# Binder variants against YunG

Target, bacterial YunG: MDHVQRKQIYEALIKSWSIETSSKWTIENPAKGQCGVTALVVQDIYGGEIKKTKVRKAWHFYNFIDGQRFDFTEAQFNEKLNYMDIESNREEAFADTNEKQYSMLKKKITKELKLSFDS

Starting minibinder: MSKEELKKLAAIVRKNPDAYSAEAEAFVRRYERENGSLKSLTREVAKIDRVAGSYAAPFITRLEHREQ

Computed backbone of the complex, before any changes:
Amino acid sequence: MDHVQRKQIYEALIKSWSIETSSKWTIENPAKGQCGVTALVVQDIYGGEIKKTKVRKAWHFYNFIDGQRFDFTEAQFNEKLNYMDIESNREEAFADTNEKQYSMLKKKITKELKLSFDS
Amino acid sequence: MSKEELKKLAAIVRKNPDAYSAEAEAFVRRYERENGSLKSLTREVAKIDRVAGSYAAPFITRLEHREQ
Repeated sequence: MDHVQRKQIYEALIKSWSIETSSKWTIENPAKGQCGVTALVVQDIYGGEIKKTKVRKAWHFYNFIDGQRFDFTEAQFNEKLNYMDIESNREEAFADTNEKQYSMLKKKITKELKLSFDS
Repeated sequence: MSKEELKKLAAIVRKNPDAYSAEAEAFVRRYERENGSLKSLTREVAKIDRVAGSYAAPFITRLEHREQ
């Protein structure tokens, strides 16, 4: 994933995240609670692997694409993360979300990516 | 700080999200002088432009913790 693609997907995610994709969403921290659902959707689009690390007492999920780490929900934290890059999978990431939230993010991100390409 | 001035800050941050901007810092410092804190500034920017708000958050946080 090159720099342009990374920026495009990240900005589209910010616009797509809502209370409908995580109950912890706020306008000033839109990534809050979005790591599982985002890892699934990013993997749907770009492939790669889902990996995890421990943040305080909870698992934090993110993507590895072409040997590079992409954590699009890192901004929800106000501290530097210690990335352990532990192997994970879709089942573990899905346990952090539900079908309604996942389907909603898929729908919204597809729309936002089309708008970015058309401008 | 007016809504128009917040729009200017949002535009600056959006244009150069990973780079320091003296112009952006000047807006942030003026907001701080006028309001006594930076606590609401990220929310105010995000209400105008969600992407700008997300880019502004770490920048504002660094300035909030930096020695005045």

All structures and outcomes described here were predicted by computation, and none was measured.

## Helices 3 and 4 along the target surface

The first variant changed binder Arg43 to Lys and Val51 to His. In the starting design, which served as the parent, Arg43 in helix 3 formed a salt bridge with target Glu28, and Val51 in helix 4 sat against target Glu11, Ile14 and Lys15. Relative to the parent, predicted binding deteriorated sharply. The variant could not be placed reliably on the target, so its contacts were unknown. A polar histidine ring may have fitted poorly in the space held by a compact valine, but its effect could not be separated from that of the lysine. Neither mutation was kept.

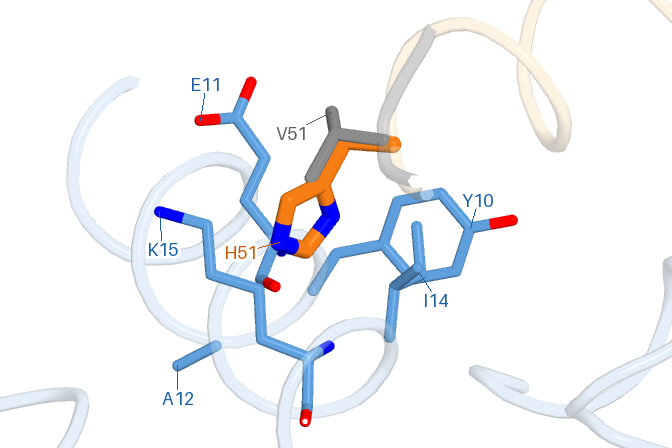
Val51 to His, overlaid on the parent's pose, with the old side chain in gray, the new one in orange, and target residues including Glu11, Ile14 and Lys15 in blue. These views use one predicted model apiece and draw its polar contacts as dashes; the text follows the consensus of the predictions, so the two can differ.

Binder Ser54, in helix 4, lay against target Ile14 and was mutated to Val. The variant's predicted affinity was much higher than the parent's. Val54 kept the contact with Ile14 and also reached target Pro30, while binder Arg50 lost its contact with target Trp25. Isoleucine and proline offer a nonpolar surface, which probably suited the methyl groups of valine better than the hydroxyl of serine. This variant became the parent.

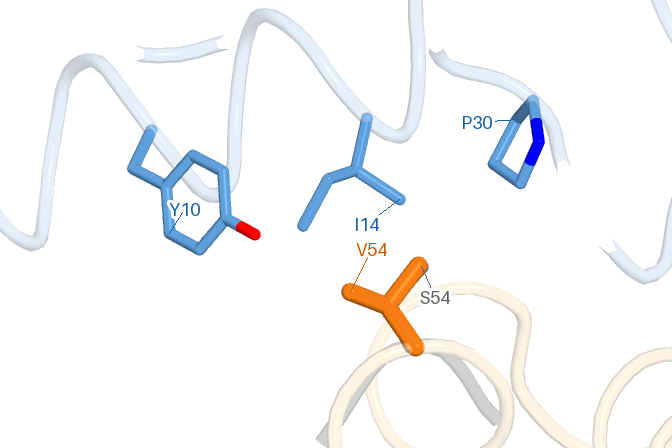
Ser54 to Val, shown with target Tyr10, Ile14 and Pro30.

Ala57 to Arg altered a helix 4 position that had no consistent contact with the target. The variant showed essentially unchanged binding in the prediction. Arg57 lay along target Asn29 and formed hydrogen bonds with target Asn78 and the backbone of Ala75, while a bond from binder Arg50 to the backbone of target Lys15 disappeared. That loss, or the cost of taking a flexible charged group out of water, may have offset the new contacts. The parent kept Ala57.

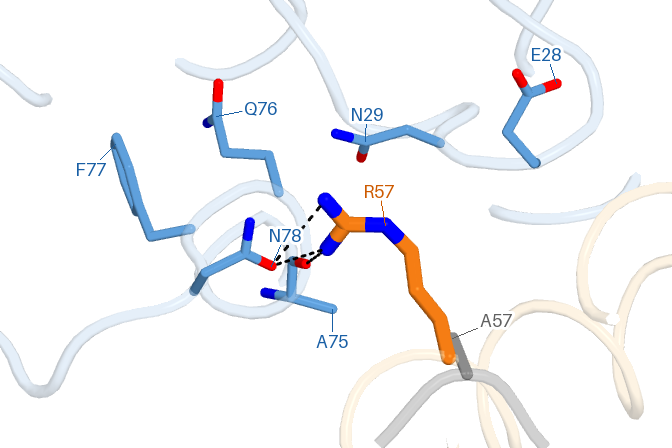
Ala57 to Arg, with target residues including Asn29, Ala75 and Asn78.

In the parent, binder Arg43 rested against target Ile27. When Arg43 to Asn was introduced, the computed verdict was a large impairment of binding. Asn43 touched target Glu28 and hydrogen-bonded to it, but no longer met Ile27. Binder Thr42 also lost its contact with Glu28, and binder Arg50 its bond to the backbone of target Lys15. The long aliphatic stem of arginine probably covered Ile27 in a way that a short amide could not, and the new hydrogen bond seemed a poor substitute. Arg43 was retained.

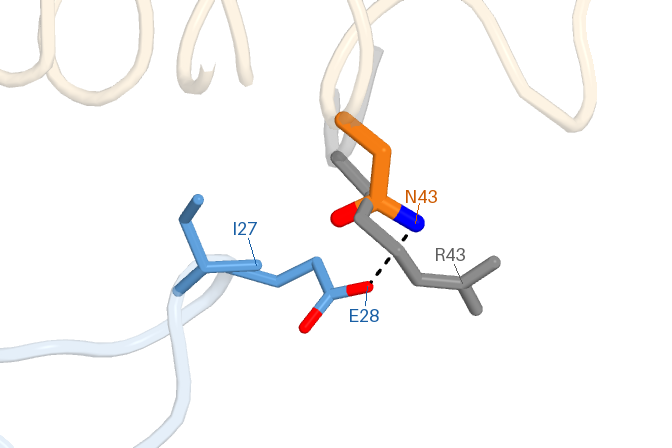
Arg43 to Asn, beside target Ile27 and Glu28.

Arg50 to Leu and Val54 to Phe were made together in helix 4. Binder Arg50 had hydrogen-bonded to the backbone of target Lys15 and Trp17, and Val54 had touched target Ile14 and Pro30. The model estimated that the pair greatly diminished binding, and it gave no dependable arrangement of the complex. Leucine cannot make side-chain hydrogen bonds, and phenylalanine may have been too large for the site that accommodated valine. Either could have caused the decline, and both were dropped.

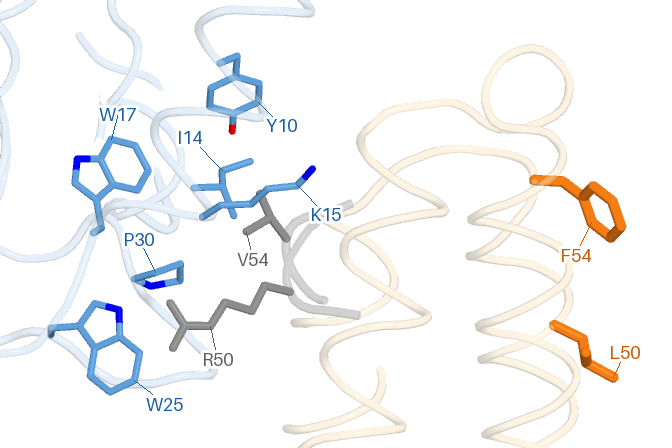
Val54 to Phe and Arg50 to Leu, overlaid on the parent's pose near target Ile14, Lys15, Trp17 and Pro30.

Pro58 to Met replaced a residue in binder helix 4 that made no lasting contact with the target. Compared with the parent, modelled binding improved. Met58 reached target Tyr10 and Ala75, and binder His65 gained a hydrogen bond to the backbone of target Asn78, although Arg50 lost its bond to the backbone of target Lys15. The flexible, nonpolar side chain may have filled a gap between two target helices. Removing proline, which lacks a backbone amide hydrogen, may also have made helix 4 more regular. Met58 was carried forward alongside Val54.

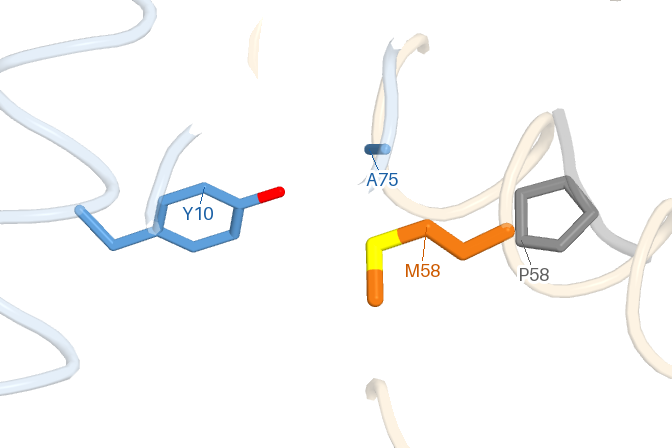
Pro58 to Met, shown with target Tyr10 and Ala75.

## Around target Glu11 and Glu28

Val51 to Ala shortened the binder side chain that nestled among target Glu11, Ile14 and Lys15. The variant's computed affinity was far lower than that of the parent. Ala51 only grazed Glu11 and Ile14, and a new contact between binder Pro17 and target Lys7 did not make up the difference. Valine's branches were probably needed to cover Ile14 and the hydrocarbon portions of its charged neighbors. The parent kept Val51.

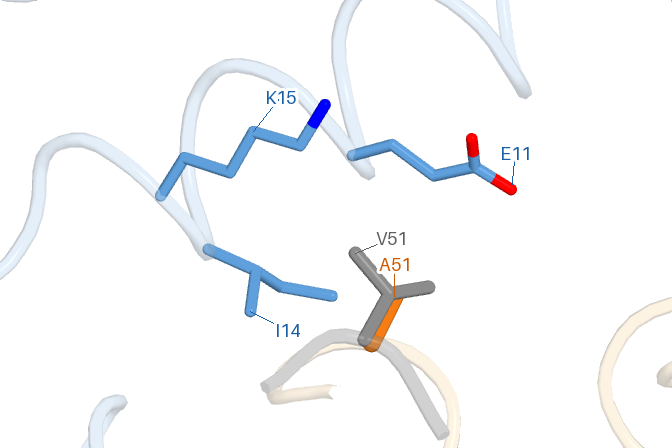
Val51 to Ala, facing target Glu11, Ile14 and Lys15.

Binder Thr42, which leaned on target Glu28 from helix 3, was mutated to Tyr. This variant showed greatly reduced predicted binding. Tyr42 made only glancing contact with Glu28. Farther away, binder Met58 lost touch with target Ala75, and His65 lost its hydrogen bond to the backbone of target Asn78. These distant losses suggested that the large ring fitted poorly beside the target loop and shifted the way the binder sat. The mutation was discarded.

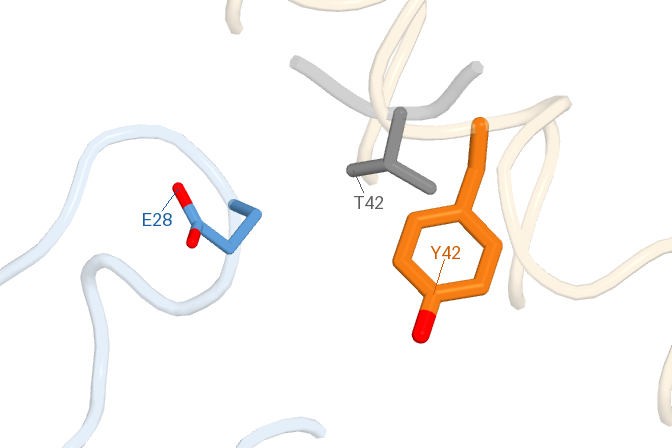
Thr42 to Tyr, next to target Glu28.

Arg14 to His changed a residue in binder helix 1 that formed a salt bridge with target Glu11. With histidine in place, the prediction was for no appreciable change in binding. His14 merely brushed target Lys7 and Glu11, and the salt bridge was gone. The ion pair apparently contributed little, as is common where water competes for both charges. Arg14 stayed in the parent.

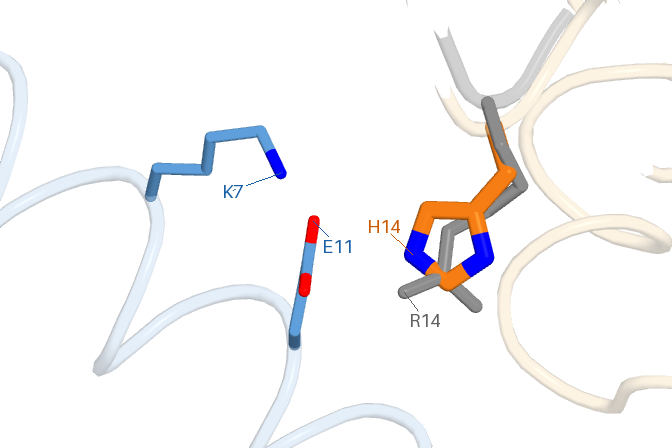
Arg14 to His, shown with target Lys7 and Glu11.

Thr42 to Ile was another substitution of the binder threonine that lay against target Glu28. The model estimated that it boosted binding. Ile42 touched the same glutamate, and the only change elsewhere was that binder Met58 lost contact with target Tyr10, so the contacts did not explain the gain. One possibility was that isoleucine, branched like threonine but more hydrophobic, covered the stem of Glu28 better while avoiding the bulk of tyrosine. Ile42 joined Val54 and Met58 in the parent.

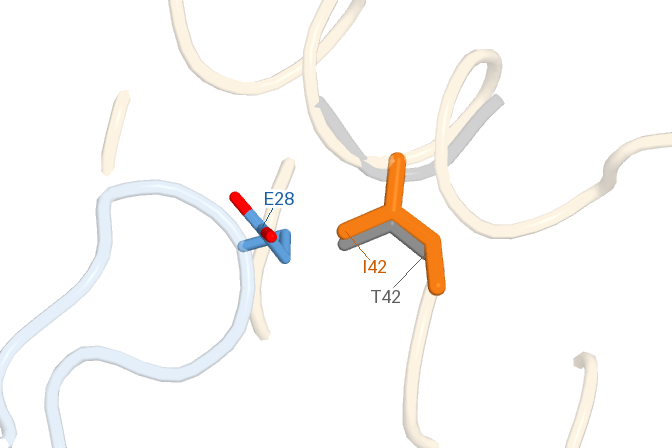
Thr42 to Ile, next to target Glu28.

Tyr55 to Arg replaced a helix 4 ring that lay against target Tyr10 and Glu11 and hydrogen-bonded to the latter. Predicted binding deteriorated severely relative to the parent, and no trustworthy placement of the binder emerged. Although arginine could in principle pair with Glu11, the site seemed to favor the combination of an aromatic surface and a hydroxyl held in a fixed direction. Tyr55 was retained.

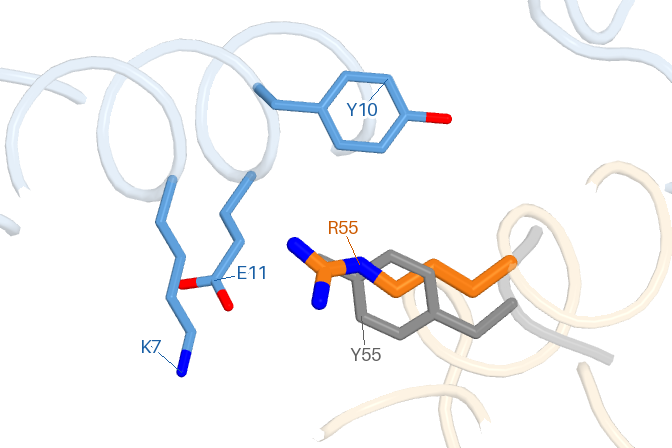
Tyr55 to Arg, overlaid on the parent's pose beside target Lys7, Tyr10 and Glu11.

## The target's Ala75 region and Ile14 patch

Ala57 to Arg was next combined with Thr61 to Arg, one turn farther along binder helix 4. Ala57 had no regular partner on the target, and Thr61 only skimmed target Asn78. The variant's expected affinity was higher than the parent's.

Arg57 lay against target Asn29 and Ala75 and hydrogen-bonded to Asn78 and to the backbone of Glu28, Ala75 and Gln76. Arg61 rested on target Glu74 and Ala75, formed a salt bridge with Glu74, and bonded to the backbone of Phe77 and Glu79. Binder Arg43 and Met58 also gained packing against target Glu28 and Tyr10, respectively, and His65 bonded to the backbone of target Lys80. Long hydrogen-bond donors probably suited the exposed carbonyls and acidic side chain here. Arg57 alone had made little difference in an earlier parent, but Arg61 was never tested alone, so the gain could be assigned only to the pair. Both were carried forward.

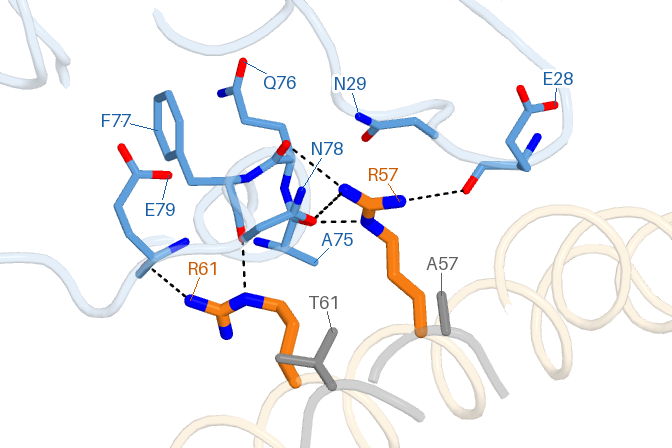
Ala57 to Arg and Thr61 to Arg, with target Glu28, Asn29 and the stretch from Ala75 to Glu79.

Another variant paired Ala46 to Val with Val51 to Met. Binder Ala46, in helix 3, had touched target Ile27, and Val51 had touched target Glu11, Ile14 and Lys15. The variant showed much weaker modelled binding. Both new residues kept these partners, and binder Arg50 gained a hydrogen bond to the backbone of Ile14. However, binder Lys39 came away from target Glu28, Arg43 came away from Ile27, and Arg57 lost its bond to the Glu28 backbone. Extra volume at one or both positions may have lifted the binder off this loop. Neither mutation was kept.

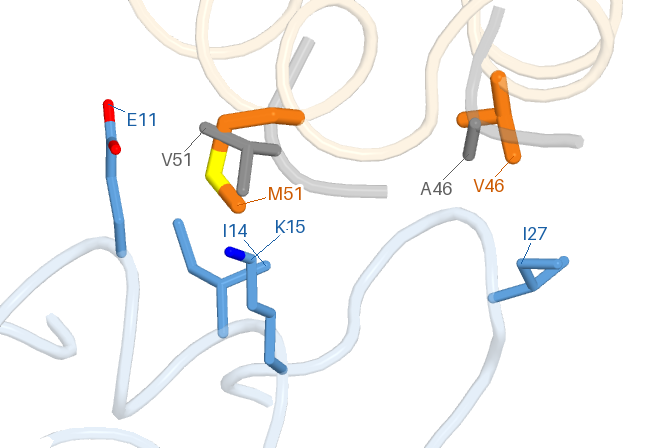
Val51 to Met and Ala46 to Val, shown with target Glu11, Ile14, Lys15 and Ile27.

Binder Arg57 spanned from target Glu28 and Asn29 to Ala75, Gln76 and Asn78. When Arg57 to Lys was introduced, the computed verdict was that binding stayed about the same. Lys57 still lay along Asn29 and bonded to Asn78 and the Ala75 backbone, but lacked the bonds to Glu28 and Gln76. Binder Arg61 exchanged its packing against target Glu74 and Ala75 for contact with Asn78 and a bond to the Glu74 backbone, and Arg43 stopped packing against Glu28. Either long, basic side chain appeared adequate at position 57. The parent kept arginine.

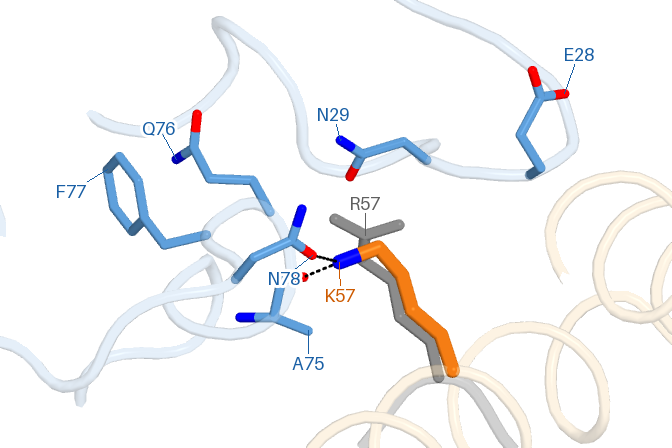
Arg57 to Lys, with target Glu28, Asn29 and the stretch from Ala75 to Asn78.

Val51 to Lys and Val54 to Thr changed the two binder valines that shared target Ile14. Val51 had also touched target Glu11 and Lys15, and Val54 target Tyr10 and Pro30. The model estimated that these mutations strongly diminished binding, and it could not settle on a position for the binder. Lysine added length and charge, and threonine put a hydroxyl in place of a methyl group. Both plausibly disfavored burial against Ile14, though their shares of the effect were unknown. The valines were retained.

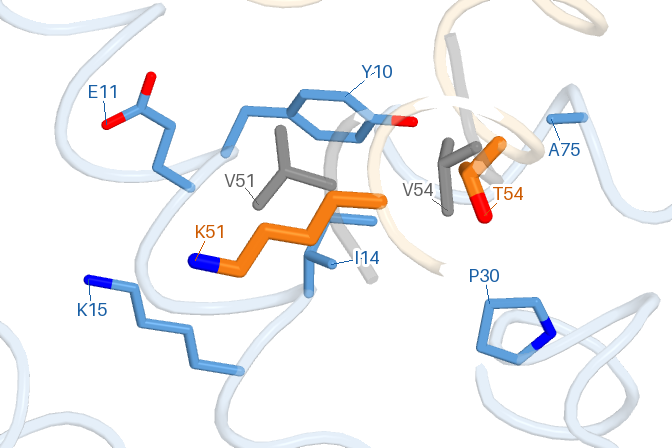
Val54 to Thr and Val51 to Lys, overlaid on the parent's pose near target Tyr10, Glu11, Ile14, Lys15 and Pro30.

## Binder helices 2 and 3

Leu38 to Met affected a helix 3 residue with no persistent target contact. Relative to the parent, predicted binding remained about the same. Met38 did not engage the target either, and exchanging similarly sized nonpolar residues probably left the binding face undisturbed. The mutation was not adopted.

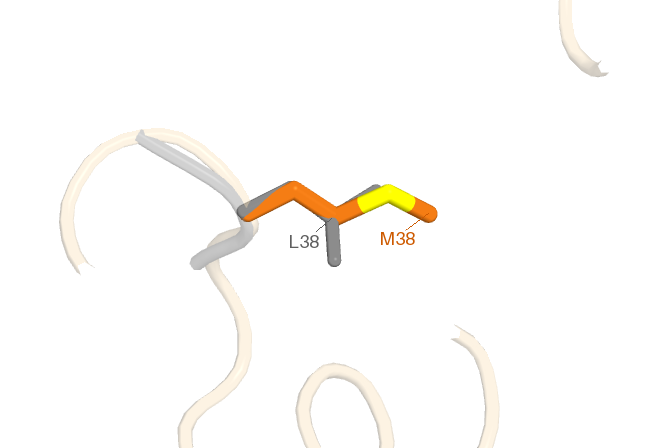
Leu38 to Met, with no target residue near enough to be drawn.

Binder Asn35, in helix 2, likewise had no steady partner on the target and was mutated to Tyr. The variant's predicted affinity was roughly that of the parent. Even the larger ring found no lasting contact, which suggested that this position lay outside the interface. The parent kept Asn35.

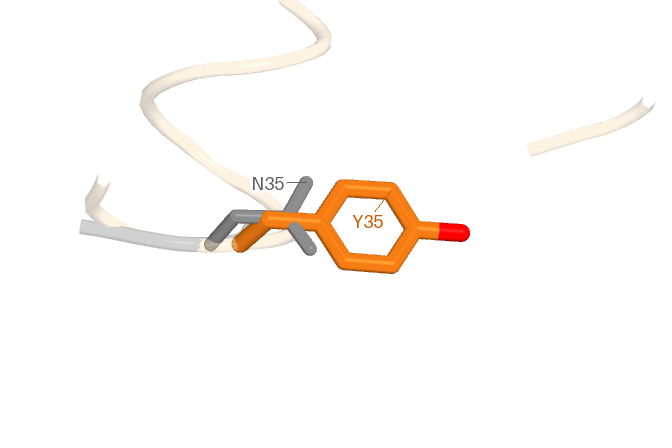
Asn35 to Tyr, with no target residue close enough to appear.

## The whole interface

The best design carried Thr42 to Ile, Ser54 to Val, Ala57 to Arg, Pro58 to Met and Thr61 to Arg. It ranked far above the starting design in predicted binding, and its interface was modelled with confidence.

Final sequence: MSKEELKKLAAIVRKNPDAYSAEAEAFVRRYERENGSLKSLIREVAKIDRVAGVYARMFIRRLEHREQ

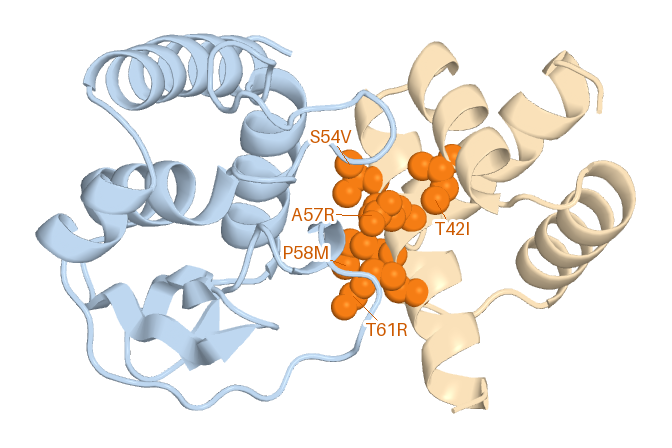
The final complex, with the target in pale blue, the binder in pale orange, and side chains that differ from the start as orange spheres.

The predictions favored a closely fitted nonpolar center over target Tyr10, Ile14 and Pro30. On the binder, this meant valines at positions 51 and 54, methionine rather than proline at 58, and a tyrosine at 55 that also hydrogen-bonded to target Glu11. Against target Ile27 and Glu28, they favored a branched hydrophobic residue at binder position 42 and the long arginine at 43, with a small alanine retained at 46. Along target Glu74 to Glu79, they favored long, basic hydrogen-bond donors at binder positions 57 and 61 together, with lysine about as good as arginine at 57. The substitutions tried at binder positions 14, 35 and 38 mattered little.

The predictions argued against shrinking Val51, shortening Arg43 to Asn, placing tyrosine at 42 or exchanging Tyr55 for arginine. Variants that replaced the valines at 51 or 54 with larger or more polar residues also fared much worse, although each carried two mutations. Overall, they favored preserving the fit around the target's nonpolar side chains, and extra hydrogen bonds did not by themselves ensure better predicted binding.